# Antibody Fv variants against a bacterial HicA family toxin

This site asks a binder to cover exposed acidic side chains interspersed with basic ones, shield a small hydrophobic patch, and supply hydrogen bonds to polar groups that would otherwise face water. It spans a helix, strands and connecting loops of a bacterial HicA family toxin from a type II toxin-antitoxin system.

Target sequence: MPLKPLHFREVIRKLEAAGFEEISQKGSHVKFGKSTDEGTLTAIVPRYREITIGTLGSILRQAGISVEEFNAL

Starting Fv: VH: QVQLVQSGAEVKKPGASVKVSCKAFGYTFTIGLIHWVRQAPGQGLEWVGWINPGNGGTNYAQKFQGRVTMTRDTSISTAYMELSRLRSDDTAVYYCARLFSVEEEEEIWGQGTMVTVSS VL: DIQMTQSPSSVSASVGDRVTIACRASESVEEFLNWYQQRPGKAPQLLIYAADNRASGVPSRFSGSGSGTDFTLTINSLQPEDFATYYCQQFHKLPRTFGGGTKLEIK

Modelled complex:
Amino acid sequence: MPLKPLHFREVIRKLEAAGFEEISQKGSHVKFGKSTDEGTLTAIVPRYREITIGTLGSILRQAGISVEEFNAL
Amino acid sequence: QVQLVQSGAEVKKPGASVKVSCKAFGYTFTIGLIHWVRQAPGQGLEWVGWINPGNGGTNYAQKFQGRVTMTRDTSISTAYMELSRLRSDDTAVYYCARLFSVEEEEEIWGQGTMVTVSS
Amino acid sequence: DIQMTQSPSSVSASVGDRVTIACRASESVEEFLNWYQQRPGKAPQLLIYAADNRASGVPSRFSGSGSGTDFTLTINSLQPEDFATYYCQQFHKLPRTFGGGTKLEIK
């Protein structure tokens, strides 16, 4: 299934379901992190009512999550 | 409102097992990791591991590998930590915690469960 | 495992004092460090997250600073409710590890 635009709350919900936790918030952006043996993976989510497909792609790359994984969350 | 409520204190003999429960109220249990942290009397805090309640995935500190099992029952919004082959230095208060905020909520800790291991 | 060393292990201070607690990591933890407050008989409470962000409801007299290996918690103008034990915790690499704690006592 391809990505589609989502509300930031849904993006956050999916990241949290994947085991990411909020680690900071600055302005309209929230930084999420997931600790690993080698360090913390991070992703930054803007608090927009619509997160575009392009922005979602960037978030997934930062988080190390495939489109398939993300859509199943 | 949002809270984690743990099972009551336990007294065990060396070699036994203990299973501590942690029931979530007021939020979507399957979203967000549940961490387990212990504190021996008069000592500092020690991370035991986490469970992802959504998929059942776990990660344990190597010190506990092979002795700890974390599970959950999503139908009753409850996480469990079972520690086997108990020894006296496992005597501690065991906490469950949800260590990151869901939007507009803060970090939530259970009240702690005292586990005493004595002969 | 990343070792977290807190200093001092205890401090005696008076209401109104300024107190500084240090936390050193055995290797860089970047900004992924939390501070917790624990009152006797209670669960820890998150005070500062990601080095310098106050958790919701935490008074402005608490501030955190640092990055990499050296971190500081500062409490300005101590209040009676601030007498507790303070722990740092790194969450950069698993396992998450805590400092040994700093007990803050009334003089």
């Amino acid at each position: 299934m391809p990505l589609k635009p989502l509300h930031f709350r849904e993006v956050i919900r999916k990241l949290e379901a994947a085991g990411f936790e909020e680690i900071s918030q600055k302005g309209s952006h929230v930084k999420f992190g997931k600790s690993t043996d080698e360090g913390t993976l991070t992703a930054i989510v803007p608090r927009y009512r619509e997160i575009t497909i392009g922005t979602l792609g960037s978030i997934l790359r930062q988080a190390g999550i495939s489109v398939e994984e993300f859509n199943a969350l | 409102q949002v809270q984690l409520v743990q099972s009551g204190a336990e007294v065990k003999k060396p070699g036994a097992s203990v299973k501590v429960s942690c029931k979530a109220f007021g939020y979507t249990f399957t979203i967000g990791l549940i961490h387990w942290v212990r504190q021996a009397p008069g000592q500092g805090l020690e991370w035991v591991g986490w469970i992802n309640p959504g998929n059942g995935g776990t990660n344990y500190a190597q010190k506990f590998q092979g002795r700890v099992t974390m599970t959950r029952d999503t139908s009753i919004s409850t996480a469990y930590m079972e520690l086997s082959r108990l020894r006296s230095d496992d005597t501690a208060v065991y906490y469950c915690a949800r260590l990151f905020s869901v939007e507009e909520e803060e970090e939530i800790w259970g009240q702690g469960t005292m586990v005493t291991v004595s002969s | 495992d990343i070792q977290m060393t807190q200093s001092p292990s205890s401090v005696s201070a008076s209401v109104g004092d300024r107190v500084t607690i240090a936390c050193r990591a055995s290797e860089s933890v970047e900004e992924f460090l939390n501070w917790y407050q624990q009152r006797p008989g209670k669960a820890p409470q998150l005070l500062i997250y990601a080095a310098d962000n106050r958790a919701s409801g935490v008074p402005s007299r608490f501030s955190g600073s640092g990055s990499g290996t050296d971190f500081t918690l500062t409490i300005n103008s101590l209040q009676p409710e601030d007498f507790a034990t303070y722990y740092c915790q790194q969450f950069h690499k698993l396992p998450r590890t805590f400092g040994g704690g700093t007990k803050l006592e009334i003089k």

Binder residues carry the prefix H: for the heavy chain or L: for the light chain, and target residues have no prefix. Numbering is sequential along each chain. All structures and binding effects described here are computed predictions, not experimental results.

In the starting model, CDR-H1 lies against Arg13, Glu16 and Ala17 of the target helix and the adjoining Gly19. H:His35 and L:Arg96 engage Glu21, light-chain aromatics gather around Ile23, and CDR-L3 follows the segment from Ser35 to Thr40. Each step is made from and compared with the baseline, the best design up to that point.

Step 1. Together, H:p.Ile31Asp and H:p.Leu33Ser in CDR-H1 are predicted to diminish binding sharply. In the baseline, H:Ile31 rests on Arg13, Glu16 and Ala17, and H:Leu33 covers Gly19. The variant cannot be placed reliably, so its contacts are unknown. Lost hydrophobic surface and a carboxylate next to Glu16 are both plausible causes, and neither mutation is kept.

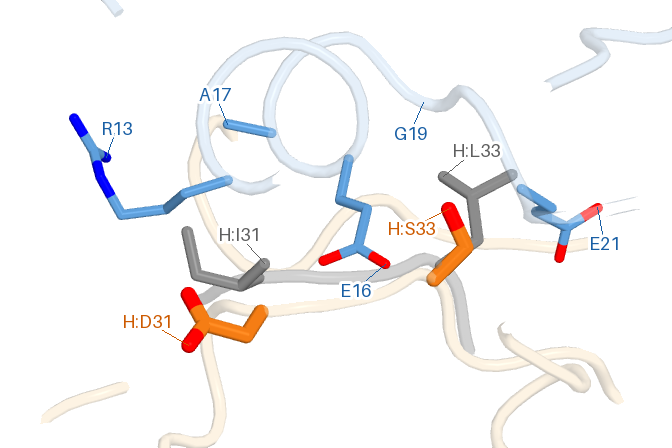
H:p.Ile31Asp and H:p.Leu33Ser are laid onto the baseline pose near Arg13, Glu16, Ala17 and Gly19, with old side chains gray, new ones orange and target residues blue. Dashes in these pictures mark polar contacts in a single prediction; the discussion ignores those that don't recur across predictions.

Step 2. H:p.Gly32Lys in CDR-H1 leaves predicted binding about the same. Where glycine only grazes Glu16, lysine lies against it and forms a salt bridge. H:Leu33 gains contact with Glu21, but H:Ile31 loses Glu16, which may offset the new charge pair. The baseline stands.

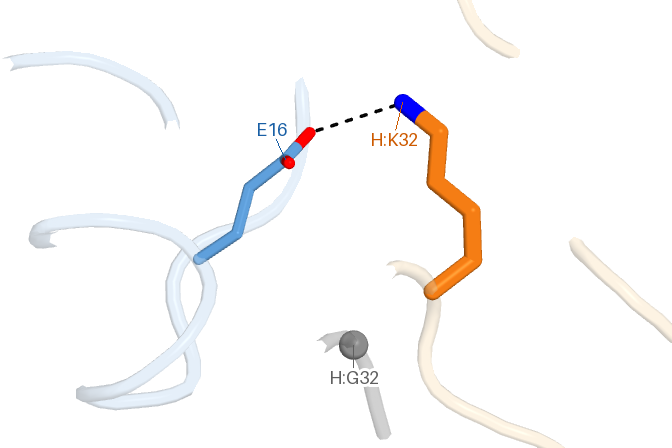
H:p.Gly32Lys is shown with target Glu16.

Step 3. The framework mutation L:p.Tyr49Phe is neither favored nor disfavored by the calculation. The ring meets Ile23 with or without its hydroxyl, suggesting that this group contributes little. New contacts from L:Ala50 to Ile23 and L:Arg96 to Ser35 bring no net gain, and tyrosine stays.

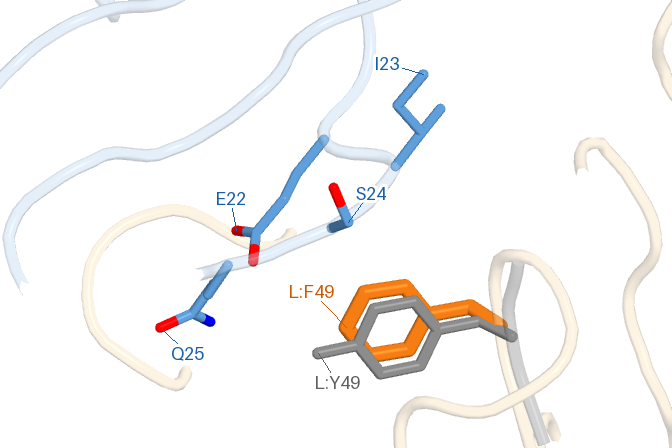
L:p.Tyr49Phe appears beside target residues Glu22 to Gln25.

Step 4. With H:p.Ile31Arg in CDR-H1 and H:p.Gly57Glu in CDR-H2, the Fv is predicted to bind more tightly. Arginine gives up isoleucine's contact with Ala17 but still lies along Arg13 and Glu16, now with a salt bridge to the latter. Position H:57 has no stable target contact before or after. The contacts suggest that arginine helps by combining packing with a complementary charge, although its effect is not isolated. Both mutations enter the baseline.

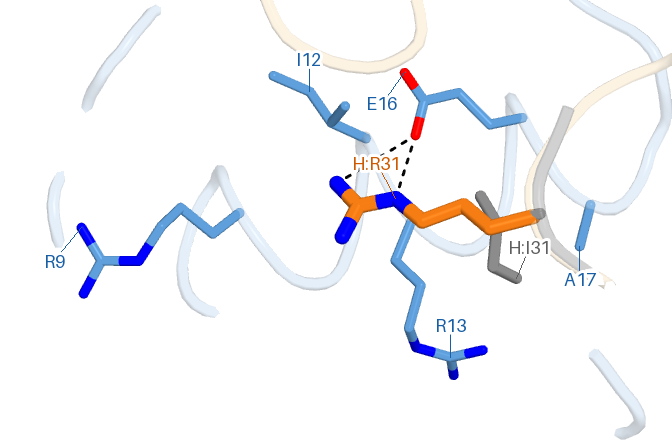
H:p.Ile31Arg is shown with target Arg9, Ile12, Arg13, Glu16 and Ala17.

Step 5. The pairing of H:p.Leu33Ile in CDR-H1 with L:p.Lys93Phe in CDR-L3 is disfavored by the calculation. Isoleucine preserves the Gly19 contact, while phenylalanine keeps Glu38 and Gly39 but loses Asp37. An aromatic ring may suit this acidic turn poorly, or a beta-branched residue may fit less well at H:33. A new salt bridge from H:Glu57 to Lys34 does not compensate, and the pair is dropped.

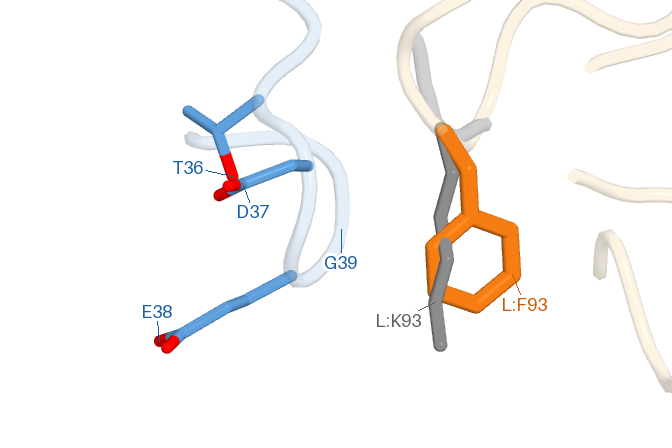
L:p.Lys93Phe is drawn beside target residues Thr36 to Gly39.

Step 6. H:p.Gly32Lys, now made alongside H:Arg31 and H:Glu57, is predicted to boost binding. Lysine again turns a glancing contact with Glu16 into packing and a salt bridge. H:Arg31 stops packing against Glu16 but retains its own salt bridge. That may explain the difference from step 2, since arginine can remain engaged through its charge where isoleucine cannot. The mutation is carried forward.

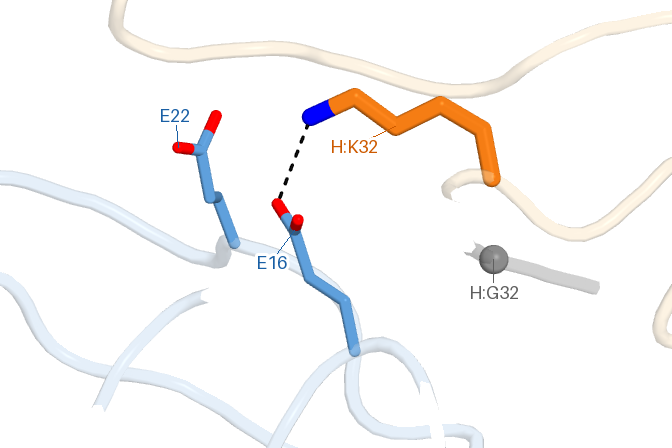
H:p.Gly32Lys is shown with target Glu16 and Glu22.

Step 7. L:p.Arg54Leu in CDR-L2 has no appreciable effect on predicted binding. Neither side chain makes a lasting contact with the target, and the baseline keeps arginine.

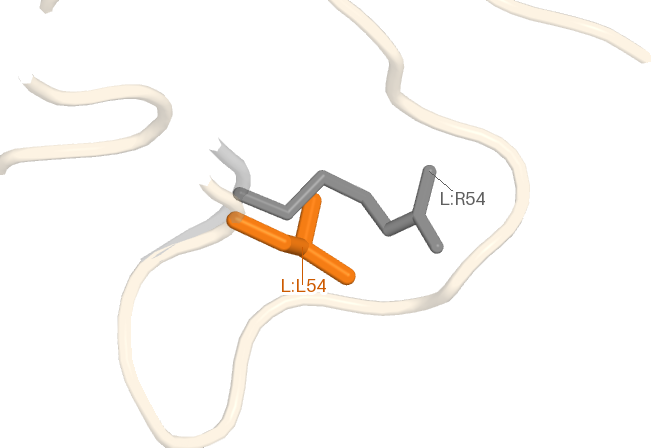
L:p.Arg54Leu is shown with no target residue near enough to draw.

Step 8. A variant carrying L:p.His92Ala and L:p.Leu94Lys in CDR-L3 is predicted to bind much more weakly. L:His92 lies against Gly39 and Thr40 and hydrogen-bonds to Thr40 through both side chain and backbone, whereas alanine retains only a bond from its backbone. At L:94, lysine gains a salt bridge to Asp37 but loses leucine's packing on Ser35 and Thr36 and the main-chain bond to Thr36. Contacts from H:Leu99 to Glu21, L:Tyr49 to Ser24 and L:Lys93 to Asp37 also disappear, while H:Trp50 and H:Glu57 engage Lys34. Added charge pairs apparently cannot replace the loop's close fit, and both mutations are discarded.

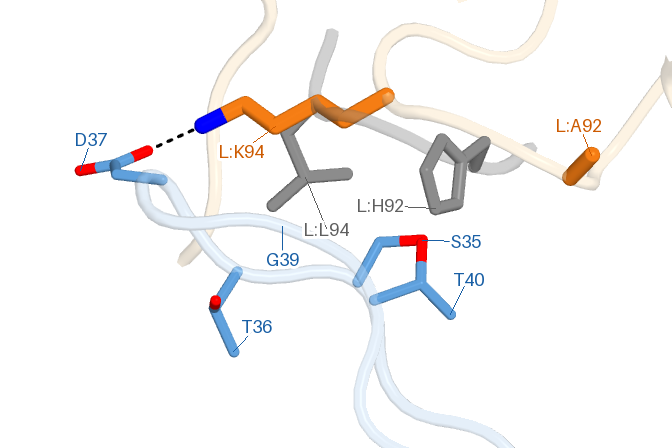
L:p.His92Ala and L:p.Leu94Lys appear with target Ser35, Thr36, Asp37, Gly39 and Thr40.

Step 9. The calculation favors H:p.Gly54Tyr in CDR-H2 combined with H:p.Leu99Ala in CDR-H3. Tyrosine reaches Ala17 on the helix, where glycine has no steady contact, and alanine touches Glu21 as leucine does. Salt bridges also form from H:Lys32 to Glu22 and from H:Glu57 to Lys34. The ring may bury the Ala17 methyl group, and the smaller H:99 may let neighboring loops settle, but their contributions cannot be separated. Both join the baseline.

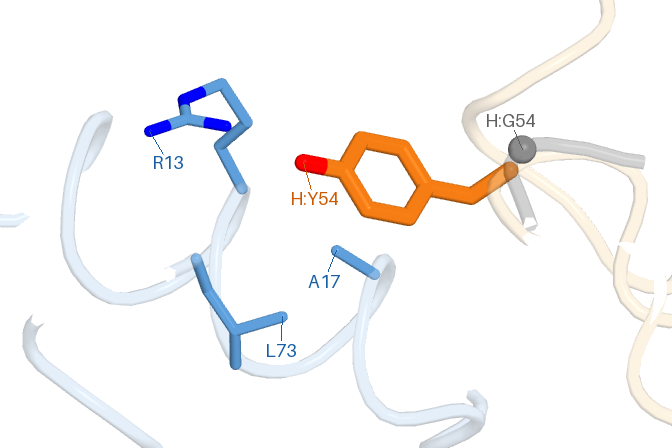
H:p.Gly54Tyr is shown with target Arg13, Ala17 and Leu73.

Step 10. H:p.Val102Lys in CDR-H3 with L:p.Phe91Ser in CDR-L3 is predicted to bind about as well as the baseline. Lysine keeps Gln25 but loses valine's packing on Glu22, Ser24 and Val30. Ile23 loses contact with both L:91 and H:Phe100, and the salt bridge from H:Lys32 to Glu22 goes. Backbone hydrogen bonds from H:102 to Glu22 and L:91 to Ser35 survive, though the contacts do not fully explain why the losses cost so little. Neither mutation is adopted.

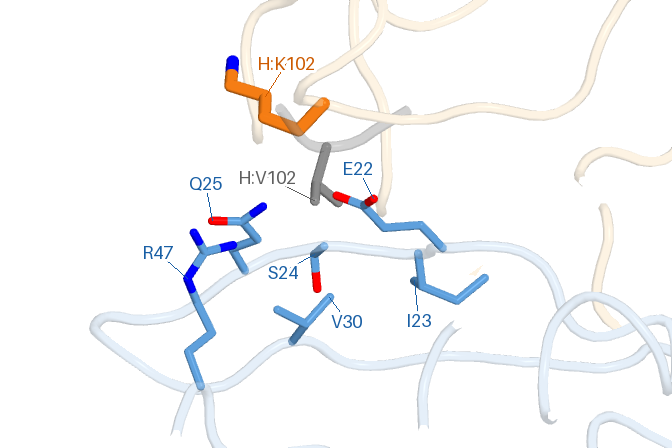
H:p.Val102Lys is drawn with target Glu22 to Gln25, Val30 and Arg47.

Step 11. H:p.Ala99Ser in CDR-H3 is neutral in the calculation. Serine touches Glu21 as alanine does, and its hydroxyl adds no hydrogen bond to the target. H:Trp50 picks up contact with Lys34 without evident benefit, so alanine remains.

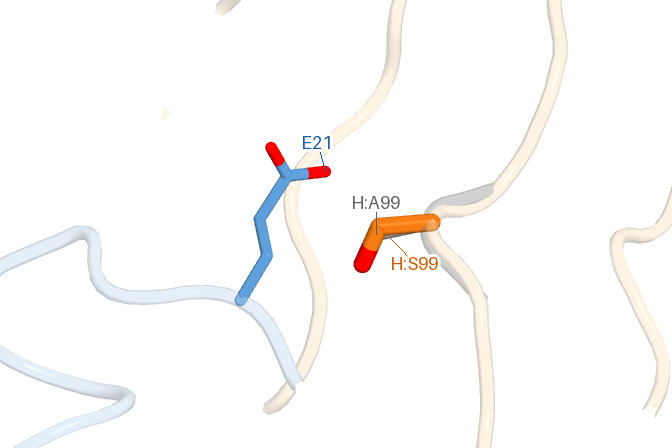
H:p.Ala99Ser appears beside target Glu21.

Step 12. Repeated on the current baseline, L:p.Arg54Leu again leaves predicted binding essentially unchanged. This CDR-L2 position still has no stable target contact, and the mutation is set aside.

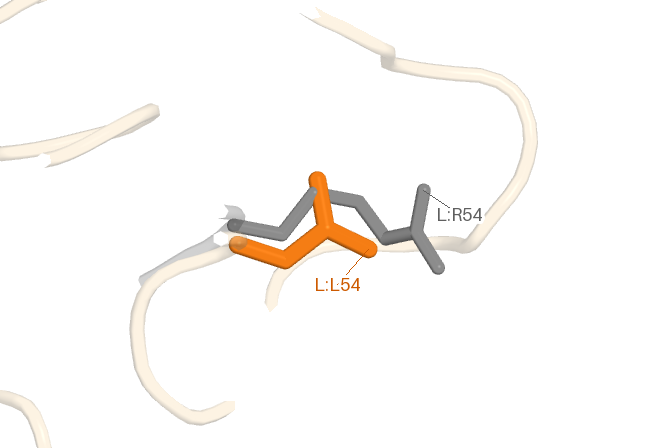
L:p.Arg54Leu appears without target residues, none being close enough to draw.

Step 13. The CDR-L3 charge reversal L:p.Lys93Asp makes little difference to predicted binding. Aspartate stays against Asp37 and Glu38 and exchanges packing on Gly39 for a hydrogen bond to its backbone. L:His92 loses side-chain interactions with Thr40, while H:Trp50 gains Lys34. Positive charge therefore seems unnecessary at L:93 despite its acidic surroundings. The baseline retains lysine.

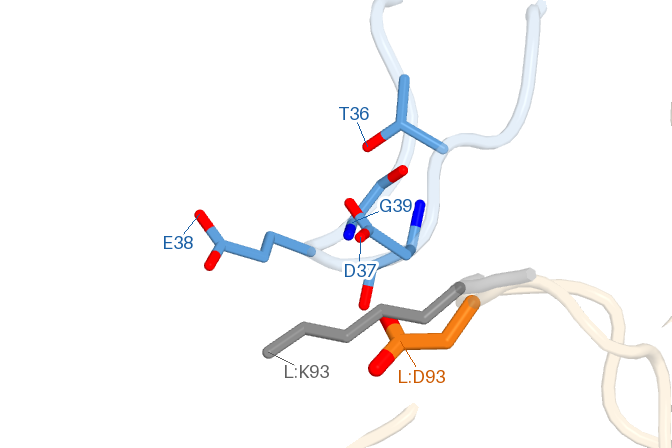
L:p.Lys93Asp is shown with target residues Thr36 to Gly39.

Step 14. With H:p.Tyr54Trp in CDR-H2 and L:p.His92Leu in CDR-L3, predicted binding holds level. Tryptophan covers Ala17 as tyrosine does, finding no new partner for its larger ring. Leucine loses histidine's contacts with Gly39 and Thr40, apart from a backbone hydrogen bond to Thr40, and H:Trp50 meets Lys34. Neither mutation is carried forward.

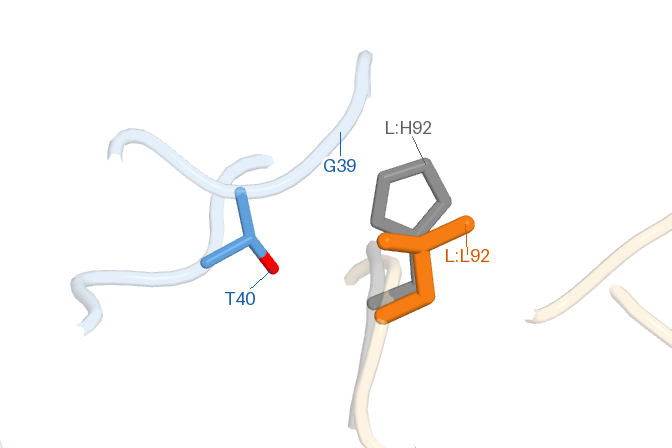
L:p.His92Leu is drawn with target Gly39 and Thr40.

Step 15. On its own, L:p.His92Leu is predicted neither to boost nor to diminish binding. The contact changes at Gly39, Thr40 and Lys34 repeat those of step 14, so histidine's polar network appears dispensable. This points toward L:p.Leu94Lys as the main liability in step 8, although that variant has alanine at L:92 and a different baseline. Histidine stays.

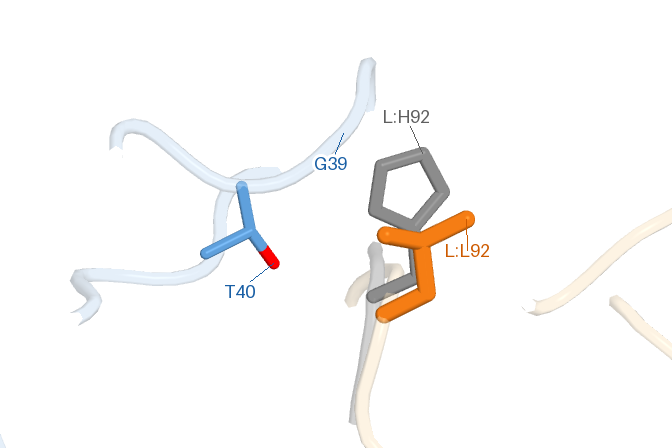
The single mutation L:p.His92Leu is shown beside target Gly39 and Thr40.

Step 16. H:p.Leu33Lys in CDR-H1 yields a variant predicted to bind about as tightly as the baseline. Lysine preserves packing on Gly19 and Glu21, adding a hydrogen bond to the Gly19 backbone and a salt bridge to Glu21. Since H:His35 and L:Arg96 already serve Glu21, another partner may only repay the cost of removing water from its charge. Leucine is retained.

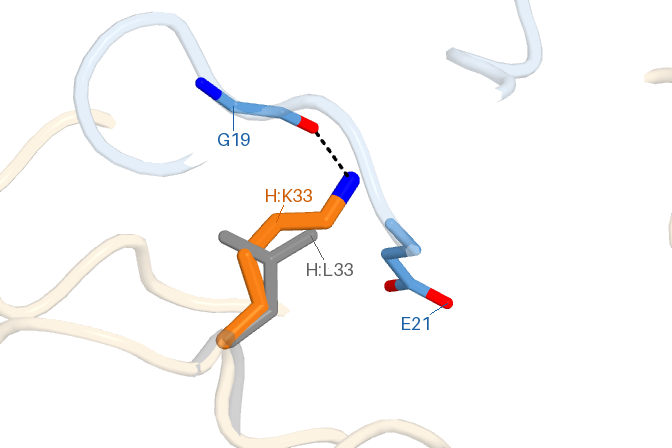
H:p.Leu33Lys appears with target Gly19 and Glu21.

The best design overall is the step 9 variant, which is predicted to bind far more tightly than the start and has a confidently modelled interface. It carries H:p.Ile31Arg, H:p.Gly32Lys, H:p.Gly54Tyr, H:p.Gly57Glu and H:p.Leu99Ala.

Its sequence is: VH: QVQLVQSGAEVKKPGASVKVSCKAFGYTFTRKLIHWVRQAPGQGLEWVGWINPYNGETNYAQKFQGRVTMTRDTSISTAYMELSRLRSDDTAVYYCARAFSVEEEEEIWGQGTMVTVSS VL: DIQMTQSPSSVSASVGDRVTIACRASESVEEFLNWYQQRPGKAPQLLIYAADNRASGVPSRFSGSGSGTDFTLTINSLQPEDFATYYCQQFHKLPRTFGGGTKLEIK

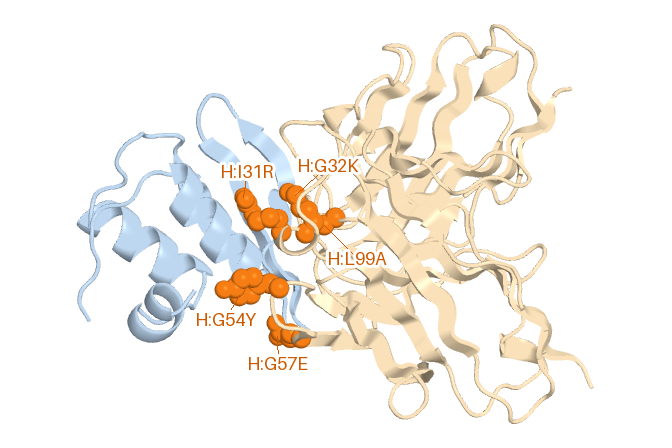
The whole complex shows the target in pale blue and the binder in pale orange, with side chains that differ from the start as orange spheres.

At the target helix, the predictions favor long, positively charged side chains at both H:31 and H:32, pairing with Glu16 and reaching across to Glu22. They also favor an aromatic ring at H:54 over Ala17 together with a small residue at H:99. H:Glu57 pairs with Lys34, though its separate value is untested. Leucine or lysine at H:33 covers Gly19, while H:His35 and L:Arg96, neither of them varied, provide polar partners for Glu21.

On the light chain, the predictions favor preserving L:Leu94 against Ser35 and Thr36, along with the backbone hydrogen bonds of CDR-L3. The substitutions tolerated at L:49, L:54, L:91, L:92, L:93 and H:102 offer latitude but no predicted gain. The combinations to avoid are aspartate at H:31 with serine at H:33, alanine at L:92 with lysine at L:94 and, less severely, isoleucine at H:33 with phenylalanine at L:93. An added salt bridge is not enough by itself, and appears to help only where the neighboring residues stay engaged and the acidic group can use another partner.